# Reading an Antibody Interface on a Winged-Helix Protein

## The Target and Its Site

The target is an HTH hxlR-type domain-containing protein from Bacillales. Proteins of this family are typically DNA-binding transcription regulators with a winged helix-turn-helix fold. The binder is an antibody Fv, made of a VH and a VL domain. No binding was measured for any design here; structures and outcomes alike are computed by a prediction model.

Target: MALSRKKPCEELSKLEKILISIDGRYTPLLILALEKNHRFSDLLRRLPEANKQSLSTALKQLIKYEIVFKDVIKESAPQHIEYGLTEKGKRVRGVLLQMSEIL

Starting design, VH and VL: VH: QVQLVQSGGEVKKPGASVKVSCKASGYSFENYYLSWVRQAPGQGLEWMGWIYKYLDETKYAQKVQGRVSMTIDTHTSTANMELRSLRSDDTAVYYCAKMPKDTGYQRYRDPSNVWGQGTTVTVSS VL: DVVMTQSPLSLPVTLGQPASISCRSSQSLLHSNGNTYLSWFQQRPGQSPRRLIYKASNRASGVPDRFSGSGSGTDFTLKISRVEAEDVGVYYCMQDLQPPFTFGGGTKVEIK

The two are predicted to dock like this:
Amino acid sequence: MALSRKKPCEELSKLEKILISIDGRYTPLLILALEKNHRFSDLLRRLPEANKQSLSTALKQLIKYEIVFKDVIKESAPQHIEYGLTEKGKRVRGVLLQMSEIL
Amino acid sequence: QVQLVQSGGEVKKPGASVKVSCKASGYSFENYYLSWVRQAPGQGLEWMGWIYKYLDETKYAQKVQGRVSMTIDTHTSTANMELRSLRSDDTAVYYCAKMPKDTGYQRYRDPSNVWGQGTTVTVSS
Amino acid sequence: DVVMTQSPLSLPVTLGQPASISCRSSQSLLHSNGNTYLSWFQQRPGQSPRRLIYKASNRASGVPDRFSGSGSGTDFTLKISRVEAEDVGVYYCMQDLQPPFTFGGGTKVEIK
């Protein structure tokens, strides 16, 4: 089968977009860790192999793809910010949990 | 307690550039969209663009695209808007504004809106 | 660009009486998240604008309850139930659904 310059069908394009949105070591792990809303420090403790920059980068990616939401509860010192899954993010988490059961 | 204080008014010639600064207190630029809005004499409000530091996102209105730069320095809590190649129709009062926007991925418990006092820029030959 | 059209352009009012300002958008301001991204701003003479209403019907913090917003889709209304002297100024609607954010032309409210 020869692949051409044609665009993939709509289903393959959607799959590619979701795979890109969770690309990276920590993005799927963050989605799994967000069974409920957490502060950044909670997530860092749950993913001890991640450093602050790696985790922050992964969170920003997931927010840009609308998988994670950032909830600014209190903006003044001390700040209170929590992260959680959007409805899209909850659906992605369900799929990831099913994938983890394969192994 | 949230305040935005802007730099003073300026008189410029056509073809010059202007930089308007906006200093924040009681507010972190990182967590909110900061908009720039201008108002020509006797005219309504015109949105020029916004910057969102947390995601490094910047968006400019088409009318000023290519002539405007918006930046935030978190160390000094100062935002800057630079408008280049000034024309007489750029004469306006320029405002910076904290404009929280709820989306599916950004949520704010305090939707308060804070505007700077305005900076008059006059472009005359 | 989303065009925002306000009416009337000028609204002379009597103290203590109600006032109503209309705003129409060239396309729906309803987002897929269920929110409607329409704001109302007040600009008193010589002052910076301040937001009165966000997401069509929510009063911003510190805004008196005599101000209310309503409407959906493309048609929106700002009401002042009992006009006070401090309500003199120009009122603007704005869409913040999508950049470029756009303002209506303004409605000047004056006491007659």
């Amino acid at each position: 089968m020869a692949l051409s310059r044609k665009k993939p069908c709509e289903e393959l394009s959607k799959l590619e977009k979701i795979l890109i949105s969770i690309d990276g070591r920590y993005t799927p792990l963050l989605i799994l860790a967000l069974e409920k809303n957490h502060r950044f420090s909670d997530l860092l403790r749950r993913l001890p192999e991640a450093n602050k920059q790696s985790l922050s980068t992964a969170l920003k990616q997931l927010i840009k793809y609308e998988i994670v939401f950032k909830d600014v509860i209190k903006e003044s010192a001390p700040q209170h910010i929590e992260y959680g899954l959007t409805e899209k993010g909850k659906r992605v988490r369900g799929v990831l949990l099913q994938m983890s059961e394969i192994l | 307690q949230v305040q935005l204080v802007q730099s003073g008014g300026e008189v410029k010639k056509p073809g010059a550039s202007v930089k308007v600064s906006c200093k924040a207190s009681g507010y972190s630029f990182e967590n909110y969209y900061l908009s720039w809005v201008r108002q020509a004499p006797g005219q309504g409000l015109e949105w020029m663009g916004w910057i969102y530091k947390y995601l490094d996102e910047t968006k400019y209105a088409q009318k000023v695209q290519g002539r405007v730069s918006m930046t935030i320095d978190t160390h000094t809590s100062t935002a800057n808007m630079e408008l280049r190649s000034l024309r007489s129709d750029d004469t306006a009062v320029y405002y910076c504004a904290k404009m929280p926007k709820d989306t599916g991925y950004q949520r704010y418990r305090d939707p308060s809106n804070v505007w700077g006092q305005g900076t008059t820029v006059t472009v005359s030959s | 660009d989303v065009v925002m059209t306000q009416s009337p352009l000028s609204l002379p009012v009597t103290l203590g009486q109600p006032a109503s300002i209309s705003c129409r958008s060239s396309q729906s301001l309803l987002h897929s998240n269920g929110n409607t991204y329409l704001s109302w701003f007040q600009q008193r003479p010589g002052q910076s604008p301040r937001r009165l209403i966000y997401k069509a019907s929510n009063r911003a913090s510190g805004v008196p309850d005599r101000f209310s917003g309503s409407g959906s889709g493309t048609d929106f209304t700002l009401k002042i139930s009992r006009v006070e002297a401090e309500d003199v100024g120009v009122y603007y609607c704005m869409q913040d659904l999508q950049p470029p954010f756009t303002f209506g032309g303004g409605t000047k409210v004056e006491i007659k």

Residues are numbered sequentially along each chain, not by an antibody scheme.

The site on the target combines a helix carrying Lys60, Ile63 and Lys64 with strands running from Val68 to Lys74 and through Ile81 and Tyr83. Loops add Glu66, Glu75, Ser76, Gln79 and Thr86. It is a mixed surface: greasy patches sit among lysines and acidic residues.

In the starting model, the contacts come from VH. In CDR-H2, Tyr54 and Leu55 cover the target's helix. In CDR-H1, Asn31 hydrogen-bonds to target Lys70 and Tyr32 rests against target Glu75. CDR-H3 runs along the target's strand: Arg109 forms a salt bridge with target Asp71, Lys98 forms one with target Glu75, and backbone hydrogen bonds join the loop to target Lys70 and Val72. VH Asp110 lies uncomfortably near target Glu75, since both are negative.

## CDR-H1 and Its Neighbors

The first design carries E30A/L55E, one change in CDR-H1 and one in CDR-H2 of VH. In the E30A/L55E variant, the bond with the target is predicted to be far weaker than in the incumbent, which is the starting design and stays so. VH Leu55 had covered target Lys60, Ile63 and Lys64, while VH Glu30 had no lasting contact. The model finds no trustworthy placement for either new residue. Glutamate could in principle attract the lysines, but it probably serves Ile63 poorly because it is charged. The two changes came together, so the blame cannot be divided.

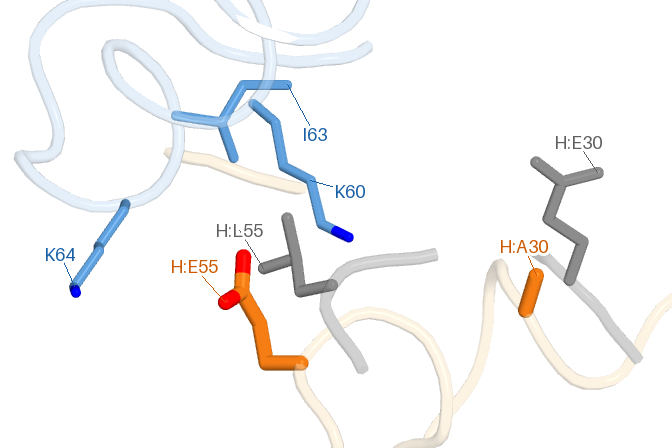
Close-up of E30A/L55E in VH, with the old side chains gray, the new ones orange, and target Lys60, Ile63 and Lys64 blue. These views use one predicted model apiece and draw its polar contacts as dashes; the text follows the consensus of the predictions, so the two can differ.

The next design carries Y32F/G104F, in CDR-H1 and CDR-H3 of VH. Predicted binding affinity following Y32F/G104F turns out lower, and the incumbent stays. VH Tyr32 had rested against target Glu75; Phe32 only grazes it. VH Gly104 had brushed target Phe69 and Thr86; Phe104 now leans on target Glu66. Nearby, VH Tyr27 gains a hydrogen bond to the backbone of target Glu75, VH Glu30 a salt bridge with target Lys60, and VH Tyr52 a hydrogen bond to target Lys70, while VH Arg107 no longer lies against target Asp71. With so many gains, the contacts do not explain the result, and neither change can be singled out.

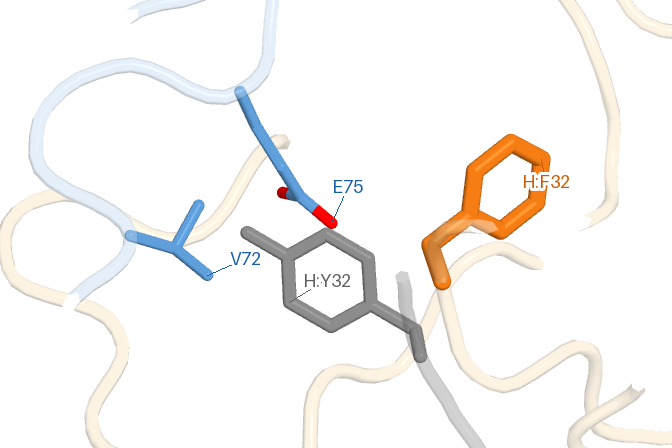
Close-up of Y32F in VH, with target Val72 and Glu75.

Position 32 of VH comes up again, this time alone, as Y32R. Predicted outcome for Y32R: loss of affinity. The incumbent stays. Tyr32 had rested against target Glu75, and the model cannot place Arg32 reliably. An arginine might be expected to pair with that glutamate, so opposite charge by itself does not seem to replace the aromatic ring.

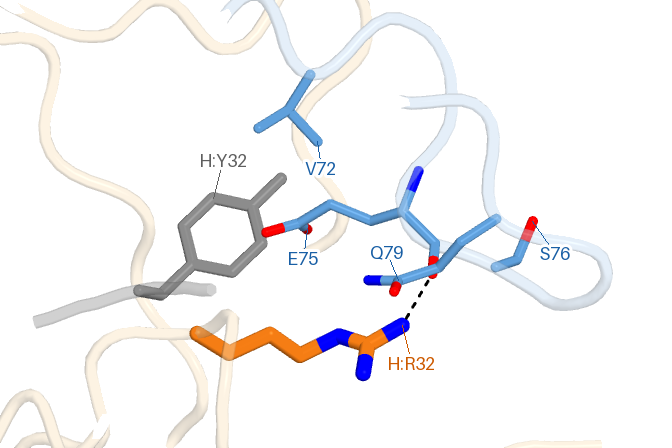
Close-up of Y32R in VH, with target Val72, Glu75, Ser76 and Gln79.

## From CDR-H2 to CDR-H3

The next design carries Y54F/S112E, in CDR-H2 and CDR-H3 of VH. Y54F/S112E seems to enhance affinity, by the model's prediction. It becomes the incumbent, and both changes are carried forward. Phe54 gives up a hydrogen bond from its backbone to target Lys60 but still covers target Lys60, Ile63 and Lys70. Ser112 had no lasting contact; Glu112 lies against target Glu75, bonds to it through its backbone, and hydrogen-bonds to target Ser76, despite the like charge of Glu75. VH Glu30 now pairs with target Lys60, VH Tyr52 bonds to target Lys70, and VH Arg107 trades packing for a salt bridge with target Asp71. Glutamate's polar reach to Ser76 may help, but the gain belongs to the pair.

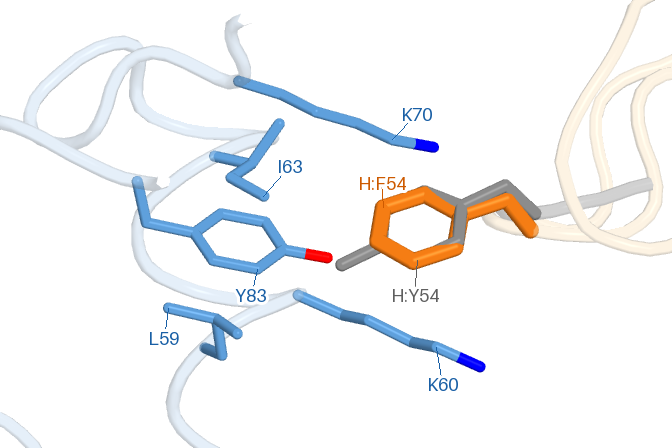
Close-up of Y54F in VH, with target Leu59, Lys60, Ile63, Lys70 and Tyr83.

R109Y comes next, in CDR-H3 of VH. In the R109Y variant, the bond with the target is predicted to be weaker than in the incumbent, which stays. Arg109 had held a salt bridge with target Asp71, a backbone-to-backbone hydrogen bond with target Val72, and packing against target Ile73. Tyr109 merely brushes Val72, and VH Tyr52 also loses its bond to target Lys70. The likely reason is charge: tyrosine is neutral and cannot replace the salt bridge.

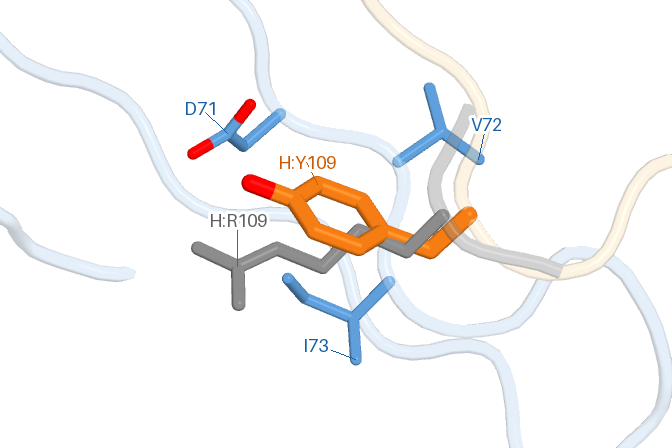
Close-up of R109Y in VH, with target Asp71, Val72 and Ile73.

N31Q follows, in CDR-H1 of VH. Predicted binding affinity following N31Q turns out higher, so this design becomes the incumbent and Gln31 is carried forward. Asn31 had hydrogen-bonded to target Lys70 and lain against target Ile81. Gln31 keeps both contacts and adds a hydrogen bond from its own backbone to Lys70. Glutamine has the same amide group on a longer side chain, which may suit the distance to Lys70 better.

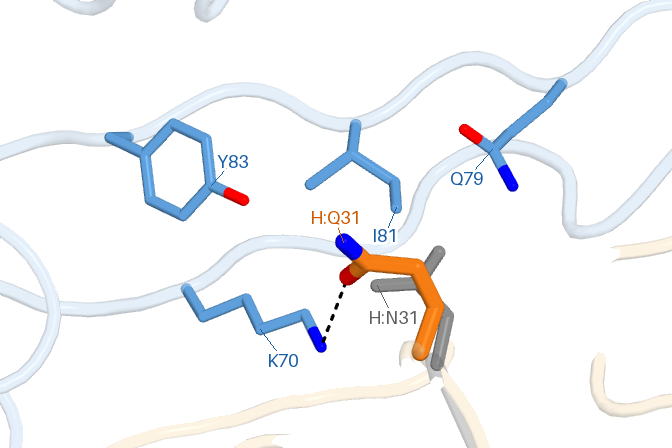
Close-up of N31Q in VH, with target Lys70, Gln79, Ile81 and Tyr83.

The next design returns to position 109 of VH with R109G. Predicted outcome for R109G: a large loss of affinity. The incumbent stays. Gly109 keeps the backbone bond with target Val72, but the salt bridge with target Asp71 and the packing against target Ile73 are gone. This suggests that the backbone bond is not enough without arginine's charged side chain.

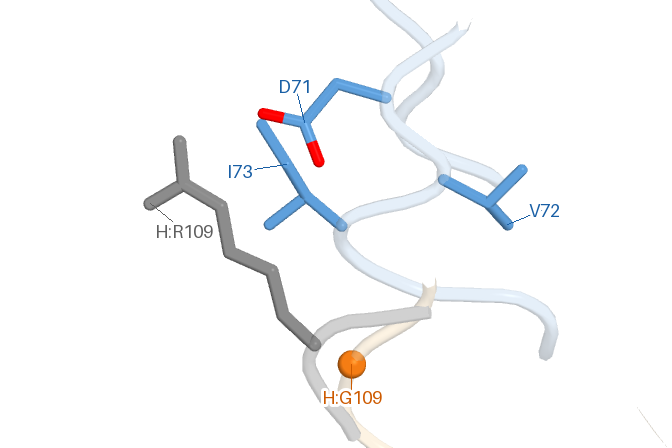
Close-up of R109G in VH, with target Asp71, Val72 and Ile73.

Y108G/D110E places two changes in CDR-H3 of VH, on either side of Arg109. Y108G/D110E seems to diminish affinity greatly, by prediction, and the incumbent stays. Tyr108 had rested against target Val72 and Glu75, and Asp110 had skimmed target Val72, Ile73 and Glu75; neither replacement keeps a lasting contact. The whole pose shifts. VH Lys101 gains a salt bridge with target Glu66, and VH Tyr105 moves from target Ile63 and Glu66 to Phe69 and Thr86, while the bridge from VH Glu30 to target Lys60 is lost. Removing the large ring at 108 may matter, but the changes were not separated.

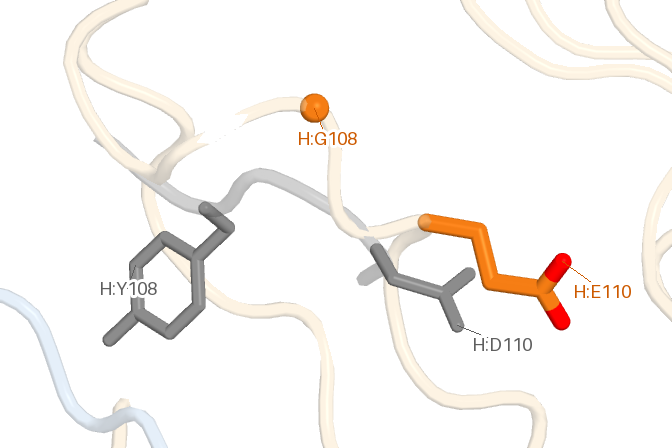
Close-up of Y108G/D110E in VH, with the old binder laid onto the new pose and no target residue close enough to be drawn.

The next design makes G104A, also in CDR-H3 of VH. In the G104A variant, the bond with the target is predicted to be about as strong as in the incumbent, which stays. Both Gly104 and Ala104 only skim target Phe69. One added methyl group is small, so little change is unsurprising.

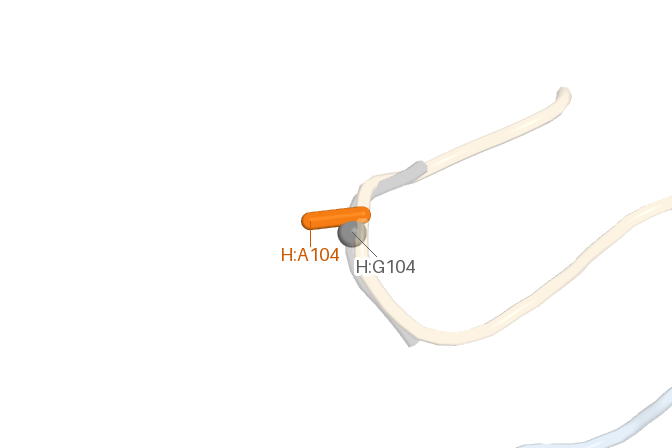
Close-up of G104A in VH, with no target residue close enough to be drawn.

## The CDR-H2 Tip and CDR-H1

K53P is a change in CDR-H2 of VH. Predicted binding affinity following K53P turns out higher, so this design becomes the incumbent and Pro53 is carried forward. Neither Lys53 nor Pro53 has a lasting contact. Elsewhere, VH Ser28 gains a hydrogen bond to target Gln79, and VH Glu30 loses its salt bridge with target Lys60. Removing a positive charge from a loop that faces target lysines may help, but the contacts do not settle the matter.

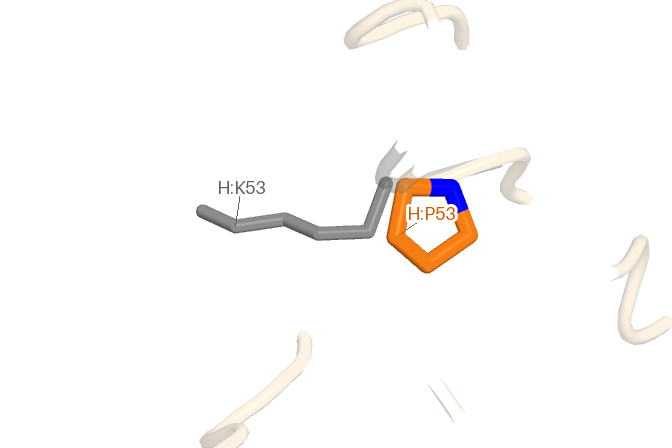
Close-up of K53P in VH, with no target residue close enough to be drawn.

Y27S is a change in CDR-H1 of VH. Predicted outcome for Y27S: a large loss of affinity. The incumbent stays. Tyr27 had only skimmed target Glu75 and Ser76, and Ser27 has no lasting contact. Its neighbors change too: VH Ser28 loses its bond to target Gln79 and VH Gln31 its backbone bond to target Lys70, although VH Glu30 regains its bridge to target Lys60. Tyrosine's bulk may support the loop more than it grips the target.

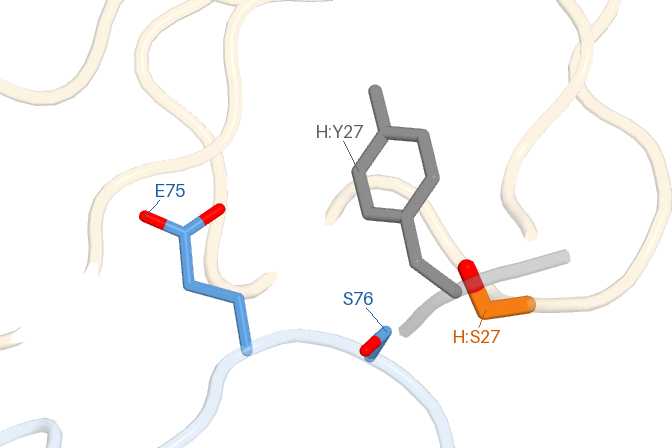
Close-up of Y27S in VH, with target Glu75 and Ser76.

Y32F now appears alone, in CDR-H1 of VH. Y32F seems to leave affinity about intact, by prediction, and the incumbent stays. Tyr32 had used its side chain to bond to the backbone of target Glu75 and to target Gln79, while lying against both residues. Phe32 loses those bonds but rests against target Val72, Glu75 and Ile81. Greasy contact may make up for the lost polar bonds, since the aromatic ring remains.

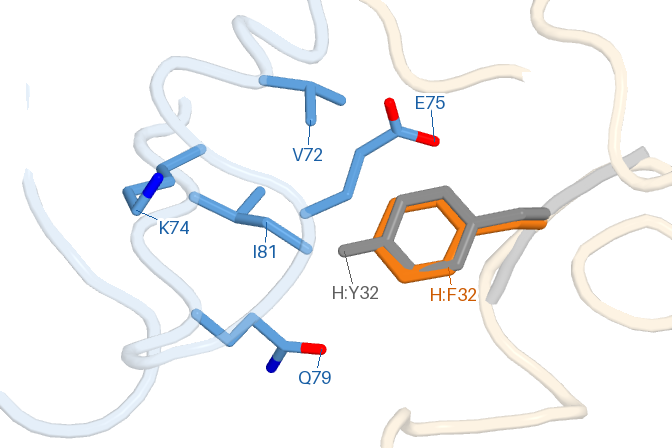
Close-up of Y32F in VH, with target Val72, Lys74, Glu75, Gln79 and Ile81.

S28Y is another change in CDR-H1 of VH. In the S28Y variant, the bond with the target is predicted to be about as strong as in the incumbent, which stays. Ser28 had hydrogen-bonded to target Gln79; Tyr28 lies against that same residue instead. The larger surface of tyrosine may simply offset the lost bond.

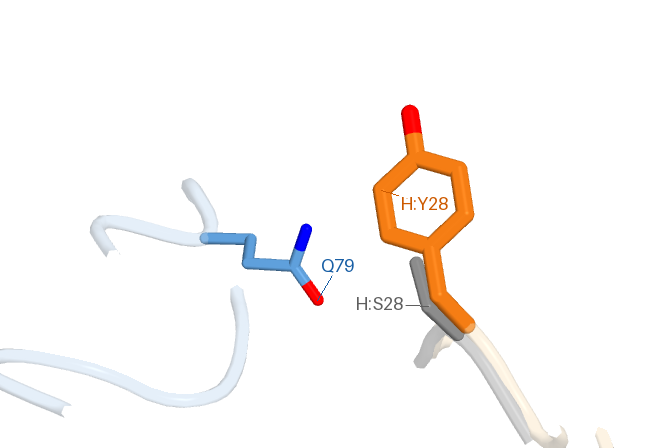
Close-up of S28Y in VH, with target Gln79.

Q31N restores the original residue at position 31 of VH, within the newer design. Predicted binding affinity following Q31N turns out far lower, and the incumbent stays. Asn31 keeps the backbone bond to target Lys70, but its side chain bonds to target Gln79 instead of Lys70. VH Leu55 also loses its packing against target Lys64. The shorter side chain may no longer reach Lys70 well.

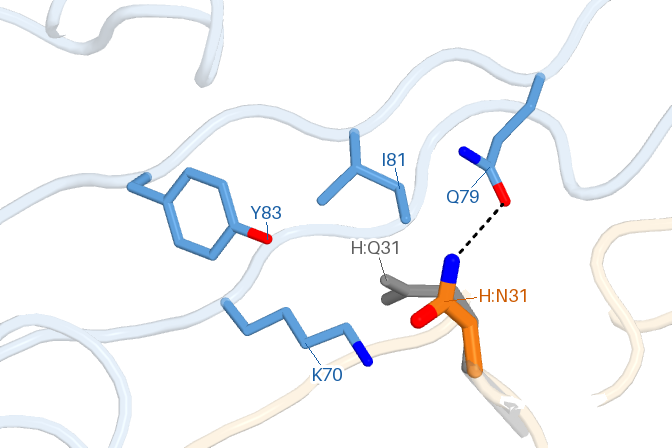
Close-up of Q31N in VH, with target Lys70, Gln79, Ile81 and Tyr83.

## CDR-H3 Along the Strand

E112F tests position 112 in CDR-H3 of VH on its own. Predicted outcome for E112F: a large loss of affinity. The incumbent stays. Phe112 keeps the backbone bond to target Glu75 and the packing against it, and also removes the like charge. What disappears is the hydrogen bond to target Ser76, which a nonpolar phenylalanine side chain cannot make; that is the likeliest cause.

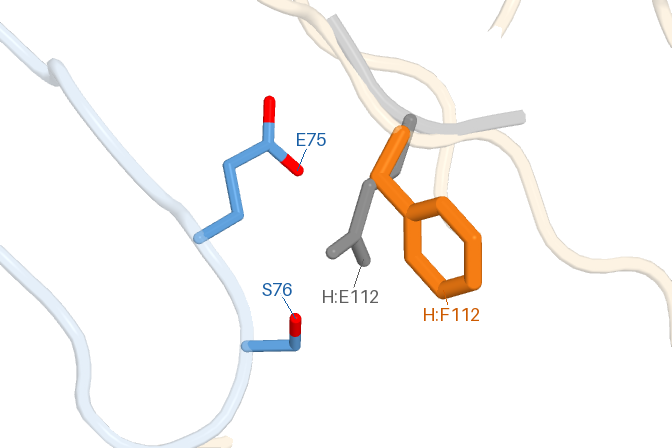
Close-up of E112F in VH, with target Glu75 and Ser76.

G26L/Y108P joins a change in CDR-H1 of VH to one in CDR-H3. G26L/Y108P seems to diminish affinity greatly, by prediction, and the incumbent stays. Gly26 had skimmed target Ser76, and Tyr108 had rested against target Val72 and Glu75. The model places neither Leu26 nor Pro108 reliably. Proline lacks tyrosine's aromatic ring, but the added bulk at 26 could equally be at fault.

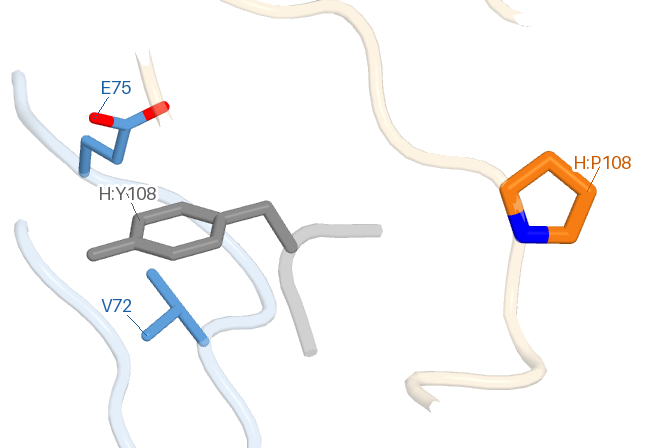
Close-up of Y108P in VH, with the variant laid onto the earlier design's pose and target Val72 and Glu75 drawn.

R107Y is a change in CDR-H3 of VH. In the R107Y variant, the bond with the target is predicted to be far weaker than in the incumbent, which stays. Tyr107 keeps the backbone bonds with target Lys70 and Val72 and now leans on target Phe69, while VH Lys98 packs against target Glu75. The salt bridge from Arg107 to target Asp71 is gone, and its loss probably outweighs the new packing.

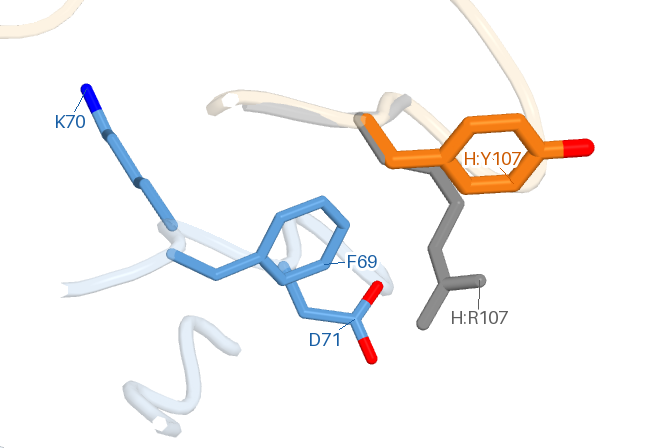
Close-up of R107Y in VH, with target Phe69, Lys70 and Asp71.

## The Final Complex

The best design overall is therefore the one that took in K53P. It differs from the start by N31Q/K53P/Y54F/S112E, all in VH, and is predicted to bind far more strongly than the starting design.

Final design, VH and VL: VH: QVQLVQSGGEVKKPGASVKVSCKASGYSFEQYYLSWVRQAPGQGLEWMGWIYPFLDETKYAQKVQGRVSMTIDTHTSTANMELRSLRSDDTAVYYCAKMPKDTGYQRYRDPENVWGQGTTVTVSS VL: DVVMTQSPLSLPVTLGQPASISCRSSQSLLHSNGNTYLSWFQQRPGQSPRRLIYKASNRASGVPDRFSGSGSGTDFTLKISRVEAEDVGVYYCMQDLQPPFTFGGGTKVEIK

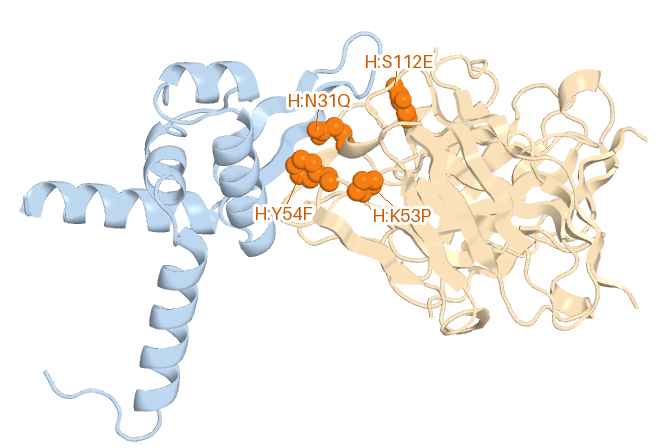
The whole final complex, with the target pale blue, the binder pale orange, and the side chains that differ from the start shown as orange spheres.

## What This Target Wants from a Binder

The predictions favor positive charge opposite target Asp71. VH Arg107 and Arg109 both pair with it, and every replacement tried at either position is predicted to weaken binding, even where backbone bonds survive. They also favor a polar side chain at VH 112 that can reach target Ser76: glutamate serves, despite nearby Glu75, and phenylalanine does not.

At VH 31, the predictions favor glutamine over asparagine in both directions tested, with target Lys70 as the partner. At VH 32, they favor an aromatic ring: phenylalanine alone matches tyrosine, while arginine does worse. VH Tyr27 also appears worth keeping, despite its slight contact with the target.

Other lessons are less certain. An aromatic residue at VH 54 and leucine at VH 55 suit the helix around target Ile63, but neither position was tested alone. VH Tyr108 looks important, yet both of its replacements came with a second change. Proline is favored over lysine at VH 53, for reasons the contacts leave open. VH 28 accepts serine or tyrosine, and VH 104 accepts glycine or alanine.

What the predictions advise against is trading the arginines facing Asp71 for neutral residues, shortening the side chain at VH 31, or giving up the polar group at VH 112. Placing a charge at VH 55 also looks risky, though that warning rests on a paired change.